Scientist: The target is bacterial acetylglutamate kinase: MTPLTVIKIGGNVIDNPAALSQFLTAFAKLPGAKILVHGGGKIATQVAEKLGVQTTMIEGRRITDQPMLDVVTMVYGGLVNKQIVAKLQTLEVNAIGLTGADAGTVLAQKRPVTAIDYGFVGDIIDVDSGRIQAMLMQGLTPVYAPLTYDQTGSLLNTNADTMASTIAVDMTQRNAVTLVYCFEKKGVLTDPDDNDSVIAELTPKLYAEYKAAGTINKGMIPKLDNAFAALQNGVAKVIICHADEVGAAVSQQGAGTVLSQ

The starting nanobody, numbered sequentially like the target, is: AVQLQASGGGFVQPGGSLRLSCAASGFTFSTYSMGWFRQAPGKEREFVSSIHALRGDTNYADSVKGRFTISRDNSKNTVYLQMNSLRAEDTATYYCAKREVRYDLPLAYYWGQGTQVTVSS

Here is the predicted structure of the unmutated complex.
Amino acid sequence: MTPLTVIKIGGNVIDNPAALSQFLTAFAKLPGAKILVHGGGKIATQVAEKLGVQTTMIEGRRITDQPMLDVVTMVYGGLVNKQIVAKLQTLEVNAIGLTGADAGTVLAQKRPVTAIDYGFVGDIIDVDSGRIQAMLMQGLTPVYAPLTYDQTGSLLNTNADTMASTIAVDMTQRNAVTLVYCFEKKGVLTDPDDNDSVIAELTPKLYAEYKAAGTINKGMIPKLDNAFAALQNGVAKVIICHADEVGAAVSQQGAGTVLSQ
Amino acid sequence: AVQLQASGGGFVQPGGSLRLSCAASGFTFSTYSMGWFRQAPGKEREFVSSIHALRGDTNYADSVKGRFTISRDNSKNTVYLQMNSLRAEDTATYYCAKREVRYDLPLAYYWGQGTQVTVSS
Repeated sequence: MTPLTVIKIGGNVIDNPAALSQFLTAFAKLPGAKILVHGGGKIATQVAEKLGVQTTMIEGRRITDQPMLDVVTMVYGGLVNKQIVAKLQTLEVNAIGLTGADAGTVLAQKRPVTAIDYGFVGDIIDVDSGRIQAMLMQGLTPVYAPLTYDQTGSLLNTNADTMASTIAVDMTQRNAVTLVYCFEKKGVLTDPDDNDSVIAELTPKLYAEYKAAGTINKGMIPKLDNAFAALQNGVAKVIICHADEVGAAVSQQGAGTVLSQ
Repeated sequence: AVQLQASGGGFVQPGGSLRLSCAASGFTFSTYSMGWFRQAPGKEREFVSSIHALRGDTNYADSVKGRFTISRDNSKNTVYLQMNSLRAEDTATYYCAKREVRYDLPLAYYWGQGTQVTVSS
């Protein structure tokens, strides 16, 4: 089984040019095959405002009608994604910028309307790991924007954490996959006011105990649930670490919180 | 309710062939990727093969490539696994699987009941 590292970065990195530049330098030094998945950050909101497109967020999720879909397509799939690709090329990483539509690699369906109509928001229904593997074998490094496509040919705004974990899970068919969530803190903290309260190793049992005790920040629960689901579905290791520590986190030195069975 | 019924397993000598079938119901078969996994006693369940819904692209584990062929018939809601040149190490319970959409979680598989394949002299 060939090693593969799948790394997700969020808006806290995307929105900070110095942090992004530092992260990409560290990412470029990671050995072996790797895939980067990025979130969207605040840039889409800023561009939408300049274009007169209203931004609405419900439960932390962007309502994505057609005008907003056009904005996030231009920002996530164009501006942010291609700037990352260009930077990585200067760091001697042969990056290829993708949405899920490119080479048909990540197919989704529009989220069914229940209580809230989120618009063009996708739930992933398939990943073609064979096509992603072919890119890796050619020496390409995929850089995924958080966009997918559906069977009607629409693009869909898609949760970047879920995109990263689903790609990671599907790539386990031929790879030993490490999944890394880059986070604004050093890892999962037992005390949000103490940056040194990092949990070094988190098992499902310990997670359940901390969750019941209220020790873990409620905002972390969706990310941890996603991460443990990835482990249950064959990902070899999941790490939550600060973006500045990605090199140490995937090495024997270690950093952040390692999730294990 | 989703139902996946695998059949066609049995006892076969090394070098022999078997064809597994999986009848599916309770969902729109043509829109979902399907797969086969297997589990030998005392081992973890492992990927064998998959067939994608949209284009019909196929993937195989290295251990079965060139010997096994996955196919599907959307008019019959059935996925097949043709197994040729069987070896003792192919002995396992074989499971038909369907991709299962989960909101804000990675894709999972829904597992059908397995069918036993035994390759022995």

Colleague: All structures and effects on binding here are a model's predictions, presumably reasonable but never measured.

Scientist: What does R102A do in the binder's CDR3?

Colleague: R102 only grazes target A229 and N233. The design scores level with the starting sequence, which remains our reference. Alanine rests against target I124 and forms a backbone hydrogen bond with it, but binder R99 loses its salt bridge to target D126, so the changes may cancel.

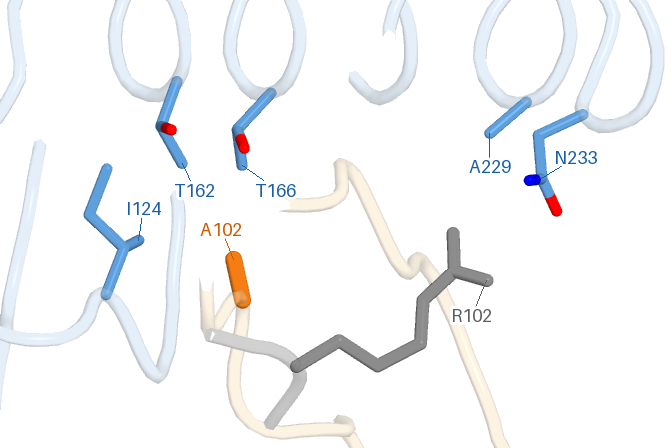
R102A near target I124, A229 and N233, with the old side chain gray, the new one orange and target residues blue. Here and below, any dashes link polar atoms that lie close in one sampled model; the description keeps to bonds found in a majority of the models.

Scientist: And D104T+L105F, further along that loop?

Colleague: D104 forms salt bridges with target R61 and R111 and backbone hydrogen bonds with T162 and N226, while L105 lies against target D225. This pair scores far below the reference. No reliable binding arrangement emerges. Losing the charge is a plausible cause, though the two substitutions aren't separated.

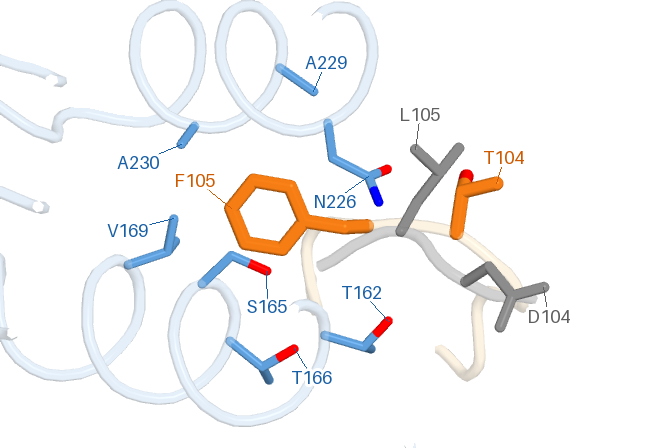
D104T+L105F with target T162, T166 and N226.

Scientist: What about D104W alone?

Colleague: It replaces the same aspartate between target R61 and R111, and also scores far below the reference. Again the binder cannot be placed with confidence, suggesting that a small acid suits these arginines much better than a bulky neutral ring.

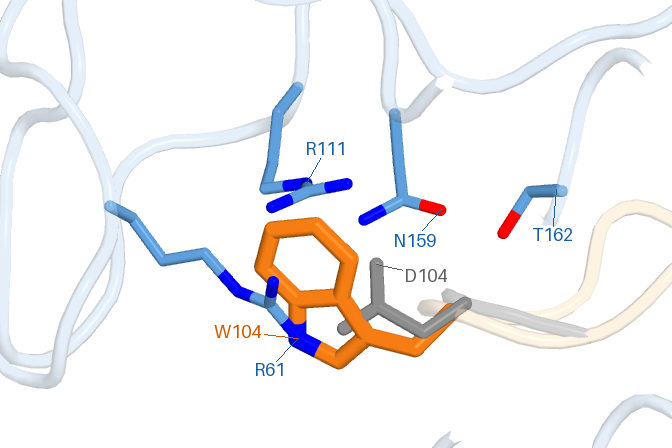
D104W with target R61, R111, N159 and T162.

Scientist: How does T31Q fare in CDR1?

Colleague: T31 brushes target I125 and Q151. The design scores about the same as the reference. Glutamine only skims Q151, so this position probably contributes little.

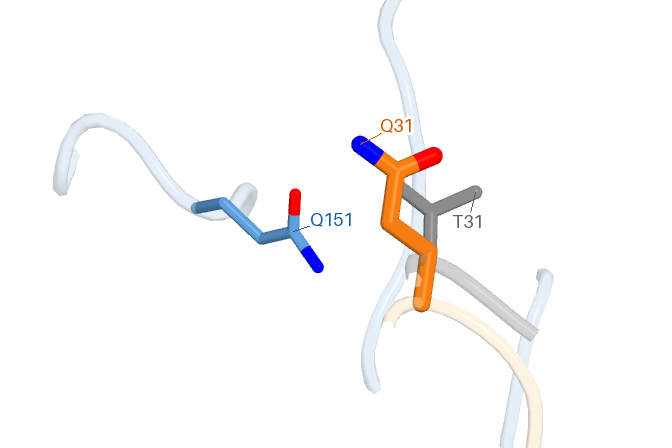
T31Q beside target Q151.

Scientist: What happens with Y103K+L105E?

Colleague: Y103 sits against target P112 and D123, and L105 against target D225. The result is a tie, so the reference stays. Lysine lies along target R111 despite their shared charge, and glutamate makes only glancing contacts. Neither original side chain appears essential.

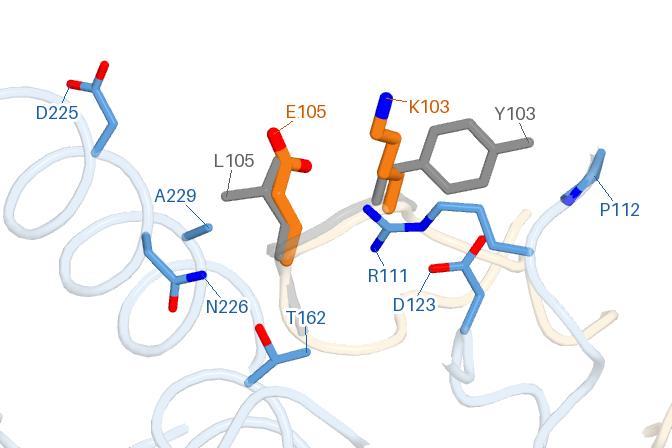
Y103K+L105E with target R111, P112, D123 and D225.

Scientist: And Y103R by itself?

Colleague: Here too the tyrosine on target P112 and D123 goes. This design scores above the reference and replaces it. Arginine lies against target R111, and binder R99 gains a hydrogen bond to the backbone of target V127. That bond may help, but with two positive charges together, the local contacts don't explain the gain.

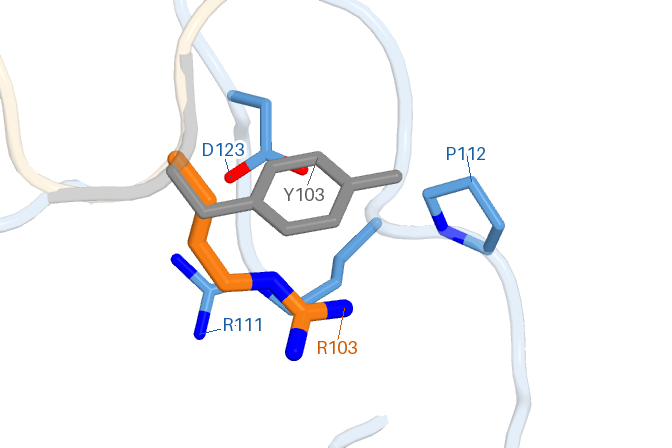
Y103R with target R111, P112 and D123.

Scientist: With R103 in place, what does R102S do?

Colleague: R102 still hardly reaches target A229 and N233, and the design scores even with the reference, so it isn't kept. Like alanine, serine bonds backbone to backbone with target I124. Binder D104 loses its salt bridge to target R111, perhaps offsetting the added contacts.

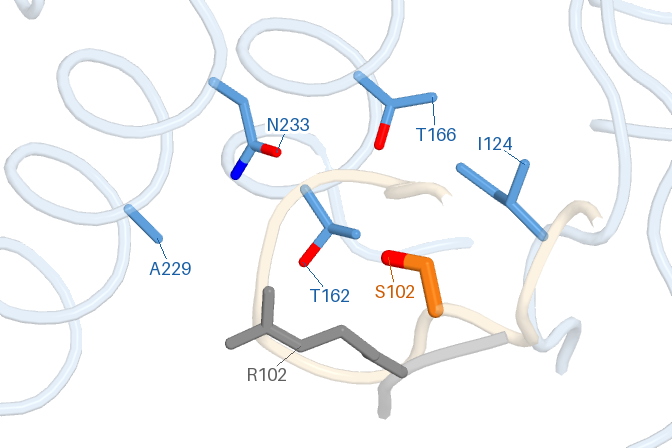
R102S with target I124, A229 and N233.

Scientist: What about H52F+A53L in CDR2?

Colleague: H52 hydrogen-bonds to target D126 and leans on D128, while A53 has no consistent partner. The pair scores above the reference, and both carry forward. Phenylalanine covers target D126, V127 and D128. Leucine meets target L107 and makes a backbone hydrogen bond to D126. Fuller packing probably helps, though neither substitution can be credited alone.

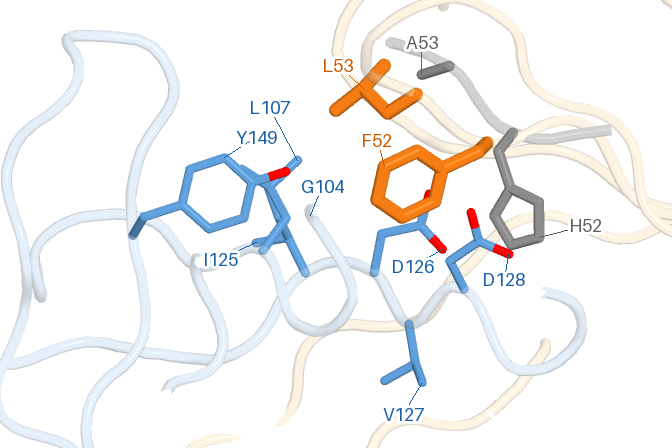
H52F+A53L with target L107, D126, V127 and D128.

Scientist: How does N59W+D104S compare?

Colleague: N59, in CDR2, hydrogen-bonds to target S129, Q173 and R174, and D104 pairs with target R61 and R111. The design scores far below the reference. Tryptophan bonds to target D128 and rests on G130 and R131. Serine keeps the backbone bond to target N226 but neither salt bridge. That fits a preference for acid at binder position 104, although tryptophan may also hurt.

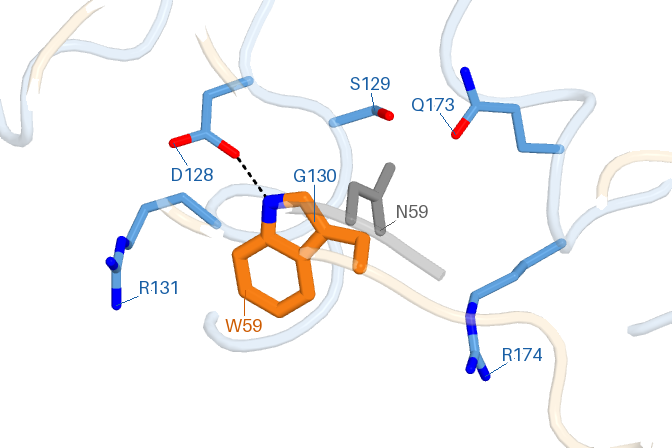
N59W with target D128, S129, G130, R131, Q173 and R174.

Scientist: What does R103P do?

Colleague: In the current reference, R103 lies along target R111 and forms a salt bridge with D123. Proline scores on a par with it, so arginine stays. The proline ring contacts target D123 without any charge, suggesting that the earlier gain owes more to removing tyrosine than to adding a positive charge.

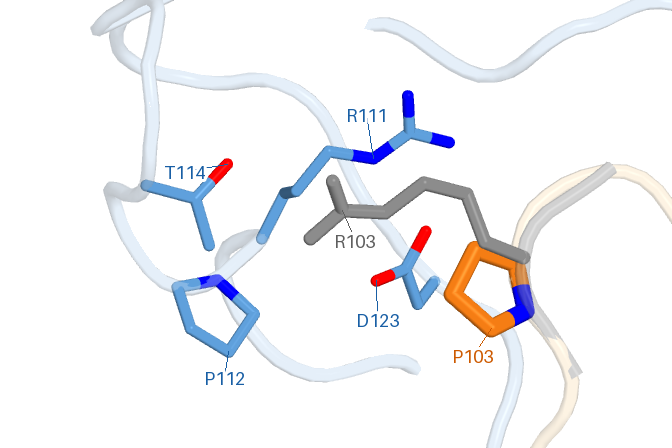
R103P with target R111, P112, T114 and D123.

Scientist: And S33E+Y109S?

Colleague: S33, in CDR1, hydrogen-bonds to target D126, while Y109, in CDR3, just brushes target Q173. Together the substitutions score far below the reference. Serine gains a backbone bond to target N233, but glutamate sits near target D126 and D170, and binder R99 loses its bridge to D126. Repulsion among the acids is the likely problem, though Y109S may contribute.

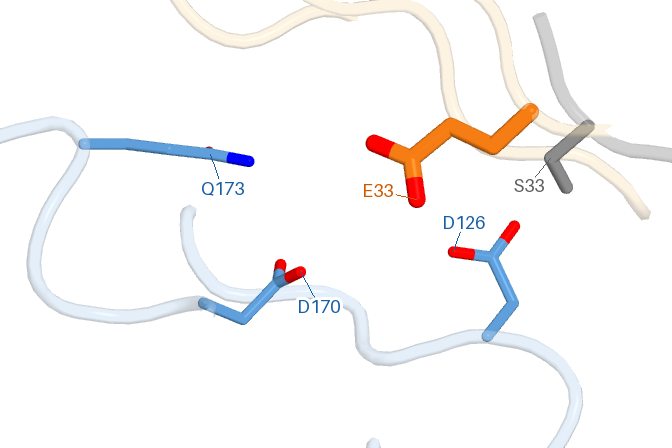
S33E with target D126, D170 and Q173.

Scientist: What about S33G?

Colleague: That removes the hydroxyl bonded to target D126. The design scores above the reference and becomes the new one. Glycine scarcely contacts D126, but binder L53 now rests on it, and binder F52 and L54 reach target L107. Removing the side chain may let CDR2 settle closer.

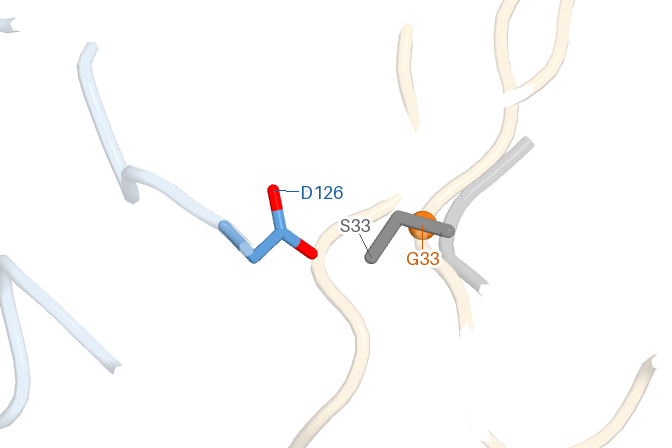
S33G beside target D126.

Scientist: How does S50L+L107I fare?

Colleague: S50, in CDR2, grazes target Q173. The binder's own L107, in CDR3, nestles among target I124, I125, D126 and T166, with a backbone hydrogen bond to T166. This design scores below the reference. The new leucine meets Q173, and isoleucine keeps the same neighbors but loses that bond. Branching near the backbone may be responsible, though S50L could share the blame.

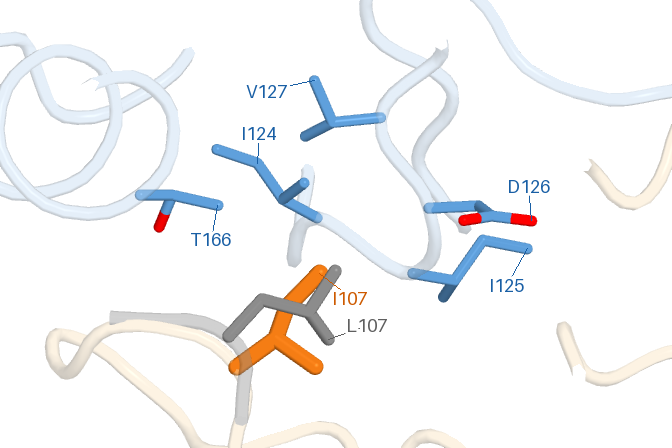
Binder L107I with target I124, I125, D126 and T166.

Scientist: And F52L+L107M?

Colleague: Binder F52 spans target L107 and D126 through D128, while binder L107 lies between target T166 and I124 through D126. The pair scores below the reference. Leucine at 52 reaches only D126 and D128, and its CDR2 neighbors lose contacts too. Methionine keeps the T166 bond but trades target I124 for V127. A looser fit at either site could explain the drop.

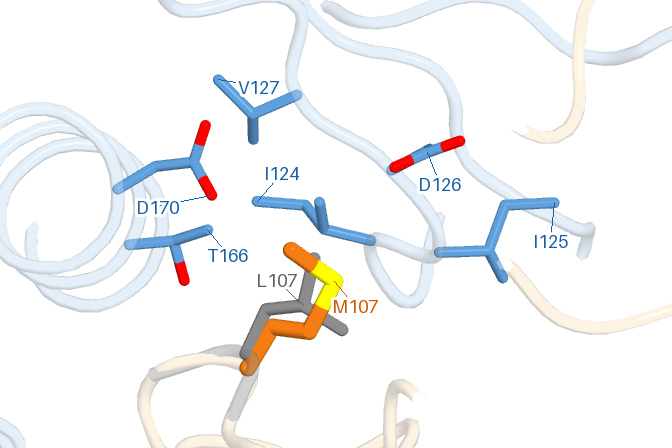
Binder L107M with target I124, D126, V127 and T166.

Scientist: Which design is best overall?

Colleague: S33G+H52F+A53L+Y103R scores far above the start, with a confidently predicted interface. Its sequence is: AVQLQASGGGFVQPGGSLRLSCAASGFTFSTYGMGWFRQAPGKEREFVSSIFLLRGDTNYADSVKGRFTISRDNSKNTVYLQMNSLRAEDTATYYCAKREVRRDLPLAYYWGQGTQVTVSS

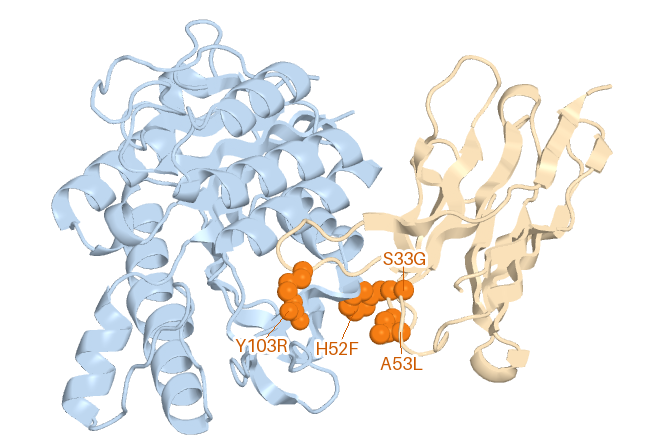
The final complex, with the target pale blue, the binder pale orange and the substituted side chains as orange spheres.

Scientist: So what does this target want from a binder?

Colleague: In CDR3, the predictions favor aspartate at 104 facing target R61 and R111, and leucine at 107 against target I124 through D126 and T166. Binder R99 pairs with target D126 and D170, and binder P106 rests on the helices bearing target V169 and A229, though neither is varied here. In CDR2, they favor large hydrophobic side chains, F52 with L53, over target L107 and D126, alongside glycine at CDR1 position 33.

Arginine or proline suits binder position 103, while 31 and 102 tolerate the substitutions tried. The predictions argue against replacing binder D104. More tentatively, because those substitutions come in pairs, they also disfavor an acid at 33, a smaller side chain in place of F52, and a differently shaped one at 107.